An aspartate in a helix of the 10 kDa chaperonin from Hyphomicrobiales sits amid a cluster of glutamates, and this acidic patch is where a 124-residue nanobody is modelled to dock. Every structure and outcome here is a computed prediction, and none comes from an experiment.

Target sequence: MPSLAEVHQAQMRRAIEKTGEVLTLRRVVPNAPPIEKQVRGRVMGYAPDELAAGISIGERKVILPADEVEASGFPTPLRKGTDRIVVRGTHLTIVEVDDSTRRIGGELVAYEIRASGA

Starting nanobody: QVQLVESGGGLVQAGGSLRLSCAASRRLSSFFKVAWFRQAPGKEREFVAKIYWINDVTTYGDSVKGRFTISRDNAEYLVYLQMDSLKPEDTAVYYCAAVDLRLYNGFGGSYDYWGQGTQVTVSS

Modelled complex:
């Protein structure tokens, strides 16, 4: 019997396959070219109740499968304030990272990121 | 059929070390990732460590970080787990698991192949 976490992961997988897109993770490195890695993920807006809780309307929820990020070689942990997610040419700054909650058997399976346009 | 066989388990004193091996029936290049899990009596199975074939990136469970090291033998069929500074809390059956590269669909959380496990017992 699959666990609730396994069911949620399968639902996320299907959503990314259907509506996901290739994103670029970007980290500026002093005196060197930036680190850029392409990963598949899903970008979405926040629900009205989330906006009422203080999230700005221009912010985006980004769901990245952990295997996509880690197998890309992009450095972890992801850095708030400085790392960027590039979506269709638009640079979004990572404001918050949840790299702890989306686990199966203690293995992180996805990052949930709040990102902001600048 | 893919088979994974763990070996190297046993009894060790706290503070000691053990090295586990996972022998795969196919080349490691046919896997997206290989991982170690463990399960103590009365507890849920817990992620220990993983390694991705393509870039040798490794990640670890919080309880073993800094003490355990996952590695692989180049061009071989073996994945290792070096366990140092062992504690009684590390007592468990240790399992090797792998994701088939051809079955990988962009997500973790499912492992296609599992070994039968090897017992590690750490005495105080």
């Amino acid at each position: 019997m699959p666990s609730l976490a396994e069911v949620h992961q399968a639902q996320m997988r299907r959503a990314i396959e259907k509506t996901g897109e290739v994103l670029t993770l970007r980290r500026v490195v002093p005196n060197a070219p930036p680190i850029e890695k392409q990963v598949r993920g899903r970008v979405m807006g926040y629900a009205p109740d989330e906006l009422a809780a203080g999230i700005s309307i221009g912010e985006r929820k980004v769901i990245l499968p952990a295997d996509e990020v880690e197998a890309s070689g992009f450095p972890t942990p992801l850095r708030k304030g400085t790392d960027r997610i590039v979506v269709r040419g638009t640079h979004l700054t990572i404001v918050e990272v949840d790299d702890s909650t989306r686990r199966i058997g203690g293995e992180l399976v996805a990052y949930e990121i709040r990102a902001s346009g600048a | 059929q893919v088979q994974l066989v763990e070996s190297g388990g046993g009894l060790v004193q706290a503070g000691g070390s053990l090295r586990l091996s996972c022998a795969a029936s196919r080349r490691l290049s046919s896997f997206f990732k290989v991982a170690w899990f463990r399960q103590a009596p009365g507890k849920e199975r817990e992620f220990v460590a993983k390694i991705y074939w393509i870039n040798d990136v490794t990640t670890y469970g919080d309880s073993v970080k800094g003490r355990f090291t996952i590695s692989r033998d180049n061009a071989e069929y073996l994945v290792y787990l070096q366990m140092d500074s062992l504690k009684p809390e590390d007592t468990a059956v240790y399992y090797c698991a792998a994701v088939d590269l051809r079955l990988y669909n962009g997500f973790g959380g499912s492992y296609d192949y599992w070994g039968q496990g090897t017992q590690v017992t750490v005495s105080s």

Residues are numbered sequentially along each chain, without an antibody numbering scheme. The target's aspartate is Asp67, with Glu68, Glu70 and Ala71 beside it and Glu107 on a nearby loop. The binder meets this surface with Phe32 and Lys33 of CDR1, framework Phe47, Lys50, Tyr52 and Asn55 of CDR2, and Tyr104, Phe107 and Tyr111 of CDR3. All changes are to the binder, and each round is built on and compared with the best design so far, initially the starting one.

Q: In round 1, what does Lys50Asn + Gly108Asn + Tyr111Thr do?

A: The variant is predicted to bind far worse, and it cannot be placed reliably on the target. Binder Lys50 had formed salt bridges with target Asp67, Glu70 and Glu107, and binder Tyr111 had hydrogen-bonded to that same Glu107, while binder Gly108 only grazed the surface. Losing a positive charge among acids is a plausible cause, though the changes cannot be separated.

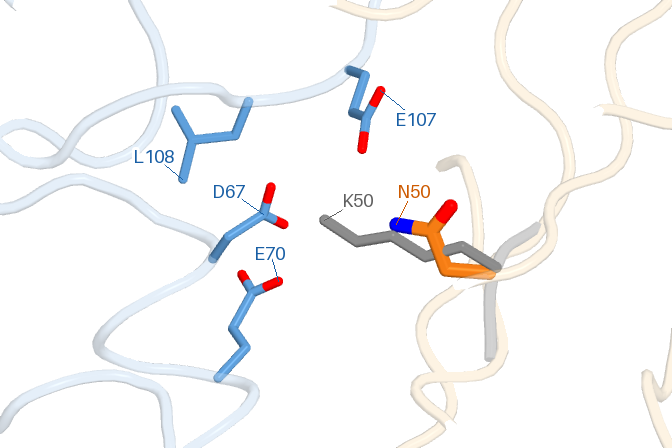
Lys50Asn overlaid on the earlier pose near target Asp67, Glu70 and Glu107, with the old side chain gray, the new one orange and target residues blue. Here and below, any dashes link polar atoms that lie close in one sampled model; only those that persist from model to model count as bonds in the text.

Q: How does round 2, Tyr52Met + Tyr104Arg + Gly109Val, fare?

A: It is a large predicted loss. Binder Met52 still lies against target Asp67 and Ala71 but lacks the tyrosine hydroxyl that bonded to Asp67 and Glu70. Binder Arg104 pairs with target Glu68 but gives up packing on Asp67, and binder Val109 makes little contact. The pose moves, and the added salt bridge evidently does not compensate.

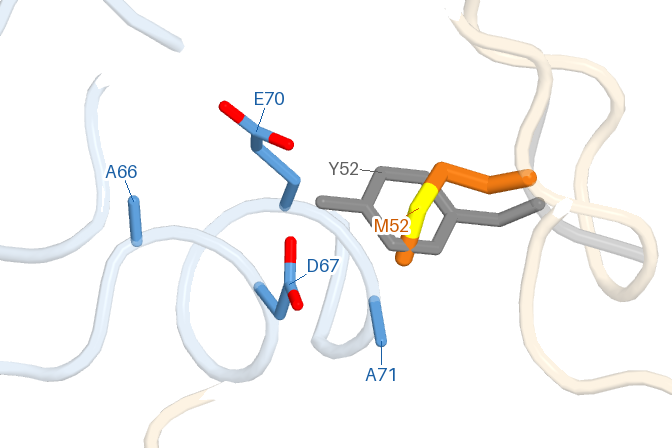
Tyr52Met beside target Asp67, Glu70 and Ala71.

Q: What comes of Phe107Ser + Gly109Ser in round 3?

A: Predicted affinity is about the same. The binder repositions, losing the contact of its Phe107 with target Pro65, while its new Ser109 hydrogen-bonds to target Glu107. These effects may cancel, and the starting design stays.

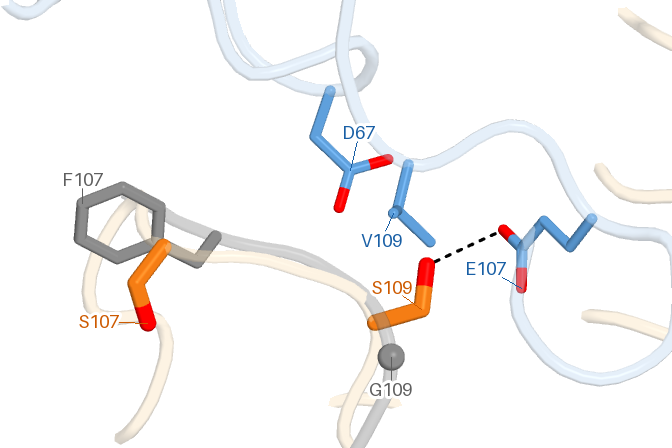
Phe107Ser + Gly109Ser near target Asp67, Glu107 and Val109, with the old binder overlaid on the new pose.

Q: Round 4 tries Gly109Met + Tyr111Phe. What is the result?

A: It scores below the best design so far. In an altered pose, binder Met109 reaches target Glu6, Gln9, Ala10 and Ile104. Binder Phe111, however, has no hydroxyl to offer target Glu107 and nearly loses touch with it. The extra packing does not appear to make up for the polar contact.

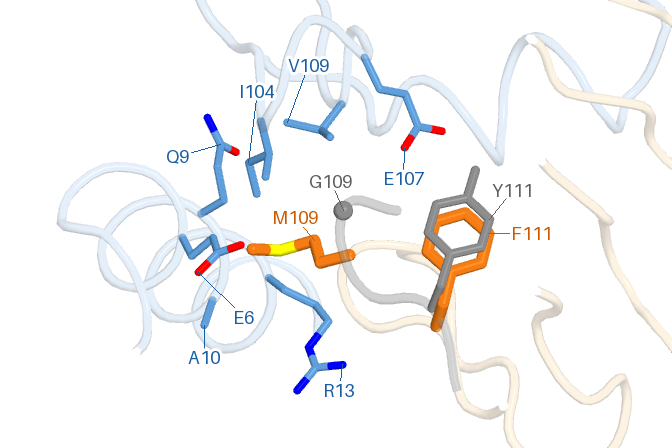
Gly109Met + Tyr111Phe among target Glu6, Gln9, Ala10, Ile104 and Glu107.

Q: And Lys33Arg + Gly106Tyr + Gly109Leu, in round 5?

A: This design is predicted to bind worse. Binder Tyr106 now rests on target Arg40 and Glu68, and binder Leu109 on target Ile104 and Val109. But binder Arg33 pairs only with target Asp67, where lysine also reached Glu107. Binder Lys50 lets go of Asp67, and binder Tyr104 switches its hydrogen bond from Glu68 to Asp67. Disturbing this network may cost more than the added bulk earns.

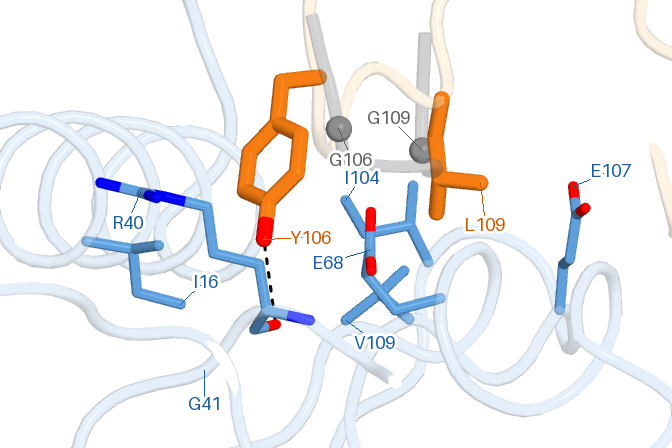
Gly106Tyr + Gly109Leu near target Arg40, Glu68, Ile104 and Val109.

Q: Where does Arg102Lys + Gly109Ser leave things in round 6?

A: The prediction is essentially unchanged. Neither arginine nor lysine at binder position 102 holds on to the target, and binder Ser109 only brushes target Asp67. None of the changes so far is carried forward.

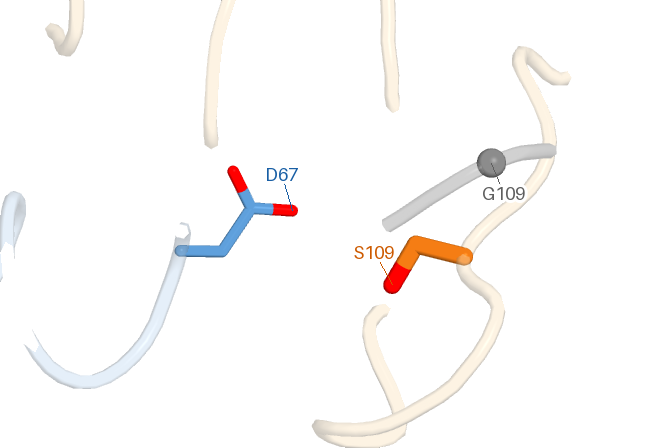
Gly109Ser near target Asp67, with the old binder overlaid on the new pose.

Q: What happens in round 7, with Lys33Asn + Asn105Tyr + Tyr111His?

A: Predicted affinity is much lower, and no dependable pose emerges. Binder Lys33 had bridged target Asp67 and Glu107, which neutral asparagine cannot do by charge, and binder Tyr111 had also held Glu107. Binder Asn105 had only skimmed target Arg40. Weakening the hold on Glu107 from both positions is a likely explanation.

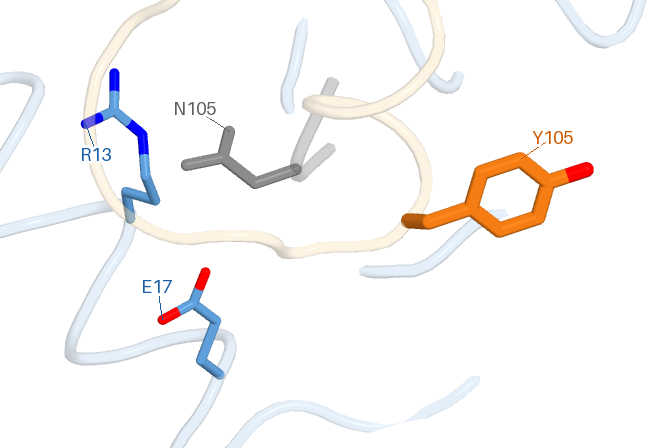
Asn105Tyr overlaid on the earlier pose near target Arg13 and Glu17.

Q: How does Tyr52Gly + Thr59Glu + Tyr104Phe compare in round 8?

A: It scores far below the best design so far, with no trustworthy placement. The binder loses the ring that covered target Asp67, Glu70 and Ala71, along with the hydroxyl that bonded to Glu68. Binder Glu59 also puts a negative charge near target Glu70. Any of these could contribute.

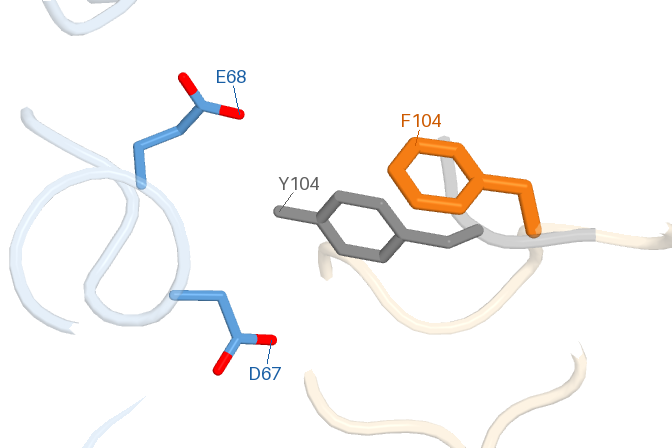
Tyr104Phe overlaid on the earlier pose beside target Asp67 and Glu68.

Q: Round 9 makes Trp53Ile + Phe107Ser. What follows?

A: It is a predicted gain, and this becomes the best design so far. Binder position 53 has no lasting target contact before or after, and binder Ser107 gives up the phenylalanine's contact with target Pro65. The contacts do not explain the improvement.

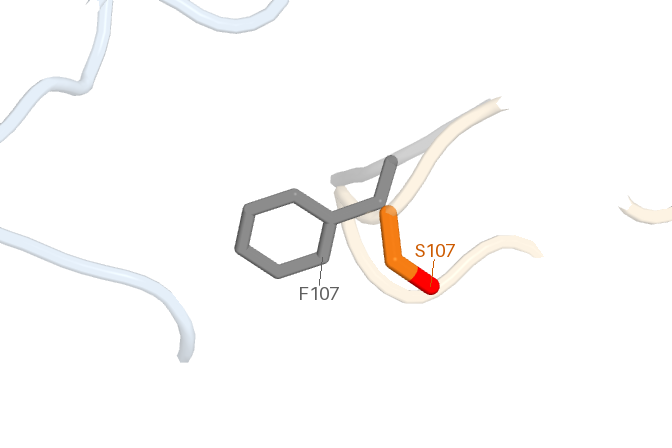
Phe107Ser, with the old binder overlaid on the new pose and no target residue close enough to draw.

Q: What is the effect of Tyr52Trp + Leu101Ile in round 10?

A: The variant is predicted to bind much worse. Binder Trp52 covers the same target residues as tyrosine and still bonds to Glu70, but no longer to Asp67. Binder Ile101 keeps leucine's contact with target His8 and loses Gln11. Binder Phe32 and Lys33 stop packing on Asp67, and binder Tyr104 releases Glu68, so the larger ring may be unsettling its neighbours.

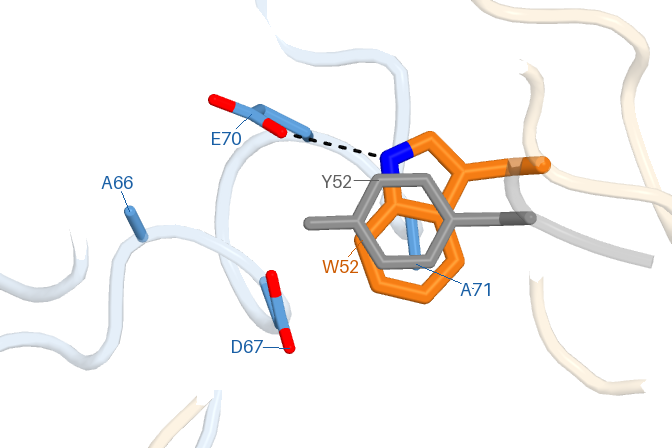
Tyr52Trp against target Asp67, Glu70 and Ala71.

Q: In round 11, what does Phe31Leu + Leu101Arg + Gly109Ser bring?

A: Predicted affinity is higher, and all three changes are kept. Binder Ser109 hydrogen-bonds to target Asp67 through both backbone and side chain, while binder Leu31 and Arg101 have no stable contacts. The binder settles differently, leaving target His8 and Gln11 and giving up its Lys50 bridge to Asp67. Its Asn105 now bonds to target Glu17, its Ser107 packs on Arg13, and its Asn55 bonds to the Glu70 backbone. Gly109Ser also appeared in the neutral rounds 3 and 6, so any benefit probably depends on the surrounding sequence.

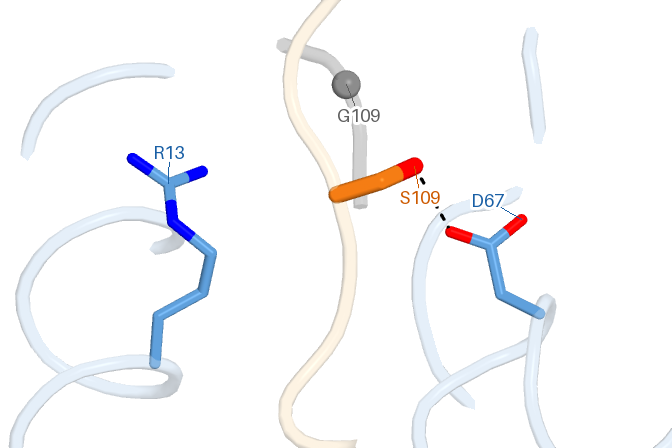
Gly109Ser near target Arg13 and Asp67, with the old binder overlaid on the new pose.

Q: What about Gly108Asp + Tyr111Phe in round 12?

A: The result is a large predicted loss. Binder Asp108 touches target Val109, but brings a negative charge to a position that lay near target Asp67, and binder Ser109 loses its backbone bond to that aspartate. As in round 4, binder Phe111 cannot hydrogen-bond to target Glu107. The binder's Lys50 bridge to Asp67 returns without rescuing the design.

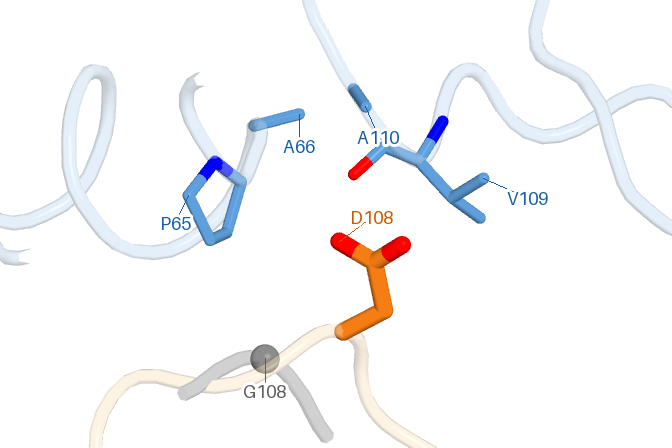
Gly108Asp near target Pro65, Ala66 and Val109, with the old binder overlaid on the new pose.

Q: How does round 13, Tyr104Trp + Ser109Asp + Tyr111His, turn out?

A: It scores well below the best design so far. Binder Asp109 finds a salt bridge with target Arg13, but serine's bonds to Asp67 are gone. Binder Trp104 keeps its packing on Asp67 without bonding to Glu68, and binder His111 hardly reaches target Glu107. Hydroxyls seem to suit these carboxylates better than the replacements do.

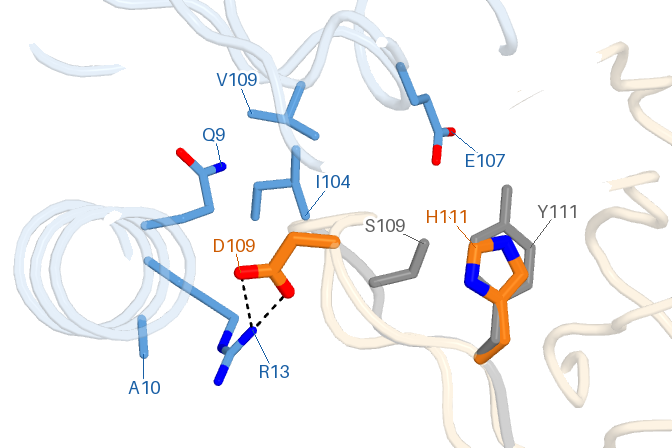
Ser109Asp + Tyr111His near target Arg13, Ile104 and Glu107, with the old binder overlaid on the new pose.

Q: Round 14 restores two starting residues with Ser107Phe + Ser109Gly. What is predicted?

A: Predicted affinity is lower. Binder Phe107 lies against target Gln9, Met12 and Arg13, where serine had touched Arg13 and Ile16, and binder Gly109 makes no bond to target Asp67. The serines as a pair therefore help in this background, although they made no overall difference in round 3.

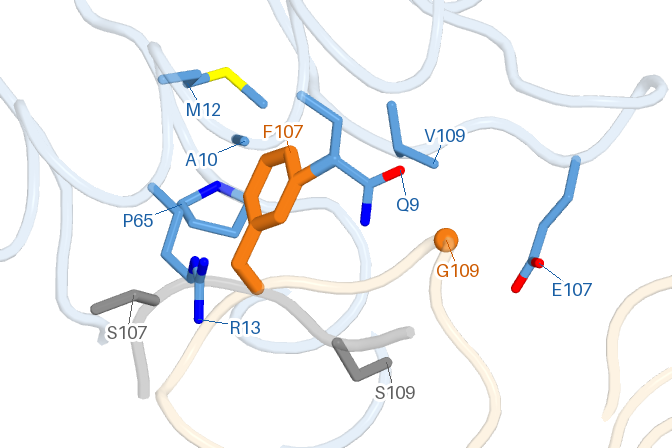
Ser107Phe + Ser109Gly near target Gln9, Met12, Arg13 and Glu107, with the old binder overlaid on the new pose.

Q: What does round 15 show for Arg102Lys + Leu103Asn + Ser107Phe?

A: This variant is predicted to bind worse. Binder positions 102 and 103 remain without firm contacts. Binder Phe107 spreads over target Arg13, Ile16, Glu17 and Arg40, yet binder Ser109 loses its backbone bond to Asp67. The ring may nudge the loop out of place, though the other changes could also alter its shape.

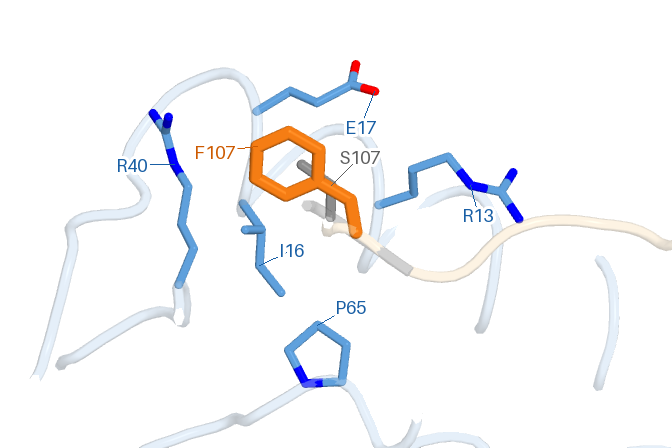
Ser107Phe against target Arg13, Ile16, Glu17 and Arg40.

Q: How does Phe32Val + Ser109Asn perform in round 16?

A: It brings a steep predicted loss. Binder Val32 no longer reaches target Asp67 and Ala71, where the ring had rested. Binder Asn109 lies against target Ile104 and Val109 instead of bonding to Asp67, and binder Tyr104 loses its bond to Glu68. Both changes remove contacts with Asp67, so either could be responsible.

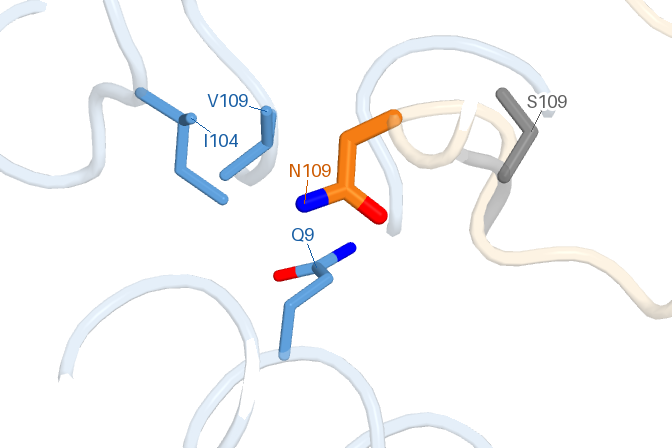
Ser109Asn near target Gln9, Ile104 and Val109.

Q: In round 17, what results from Phe32Val + Lys50Asp + Thr59Ala?

A: Predicted affinity is far lower, and the binder's position is uncertain. Binder Lys50 had paired with target Glu70 and Glu107, which an aspartate would be expected to repel. The binder also loses its Phe32 ring, while its Thr59 had only slight contact with Glu70. Charge reversal is a likely contributor, but it is not tested alone.

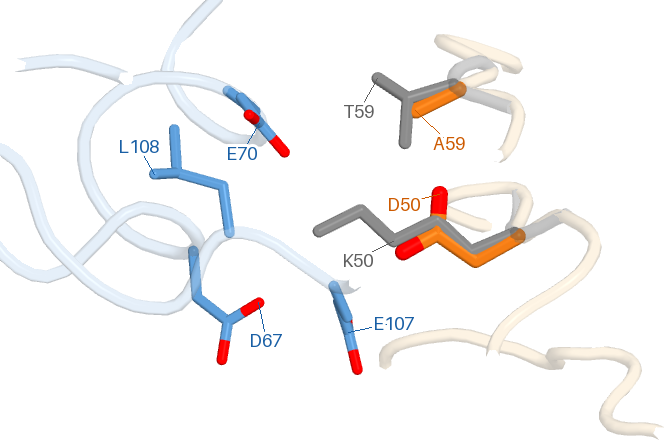
Lys50Asp + Thr59Ala overlaid on the earlier pose near target Asp67, Glu70 and Glu107.

Q: What does Asn55Thr + Asn105His do in round 18?

A: It scores below the best design so far. Binder Asn55 had hydrogen-bonded to the backbone of target Glu70 and Ala71, which the shorter threonine scarcely reaches. Binder His105 loses asparagine's bond to target Glu17. Binder Ser107 takes over that glutamate, but apparently this does not offset the losses.

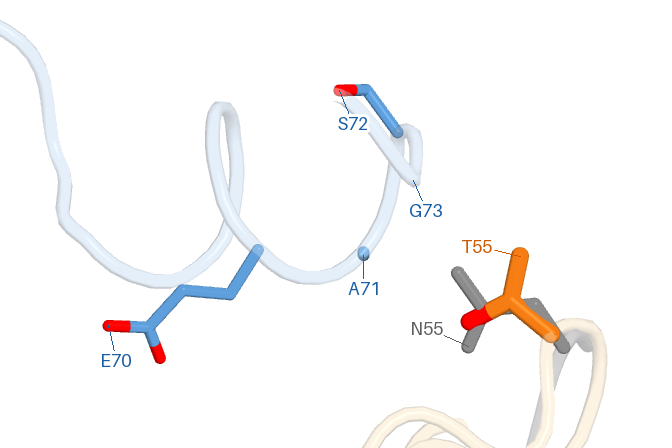
Asn55Thr near target Glu70, Ala71, Ser72 and Gly73.

The best design overall is the one from round 11, carrying Phe31Leu + Trp53Ile + Leu101Arg + Phe107Ser + Gly109Ser. It is predicted to bind far better than the starting nanobody, and its interface is modelled with confidence.

Final sequence: QVQLVESGGGLVQAGGSLRLSCAASRRLSSLFKVAWFRQAPGKEREFVAKIYIINDVTTYGDSVKGRFTISRDNAEYLVYLQMDSLKPEDTAVYYCAAVDRRLYNGSGSSYDYWGQGTQVTVSS

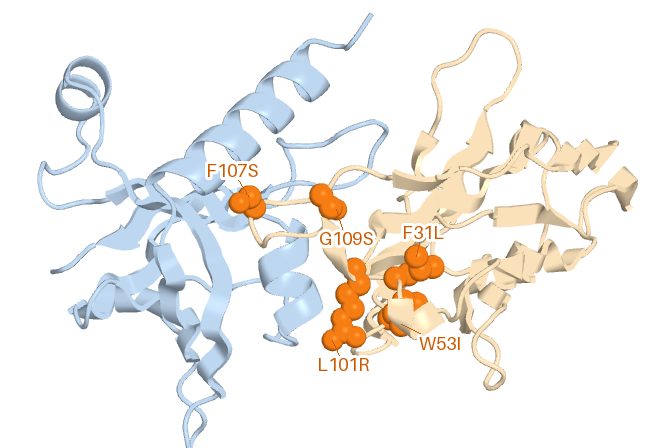
The final complex, with the target pale blue, the binder pale orange and the side chains that differ from the start shown as orange spheres.

The predictions favor a binder that meets this target's acids with positive charges and well-placed hydrogen-bond donors. Because changes always came in groups, the preference at each position is an inference. Binder Lys33 pairs with target Asp67 and Glu107, and binder Lys50 with Glu70 and Glu107. Tyrosines supply both a ring and a hydroxyl: binder Tyr52 for target Asp67 and Glu70, Tyr104 for Asp67 and Glu68, and Tyr111 for Glu107. Every variant replacing one of these lysines or tyrosines is a predicted loss.

Around that core, the predictions favor an aromatic ring at binder position 32, over target Asp67 and Ala71, and asparagines at binder positions 55 and 105, for the target's Glu70–Ala71 backbone and Glu17. Binder Phe47, never changed, holds the target's Gly105–Glu107 loop. In the final background, small serines suit binder positions 107 and 109, one resting on target Arg13 and Ile16 and the other bonding to Asp67.

The predictions argue against placing acids near the acidic patch, removing the tyrosine hydroxyls, or adding bulk at binder positions 107 and 109. In these designs, extra packing or a new salt bridge does not make up for broken hydrogen bonds to target Asp67, Glu68, Glu70 and Glu107.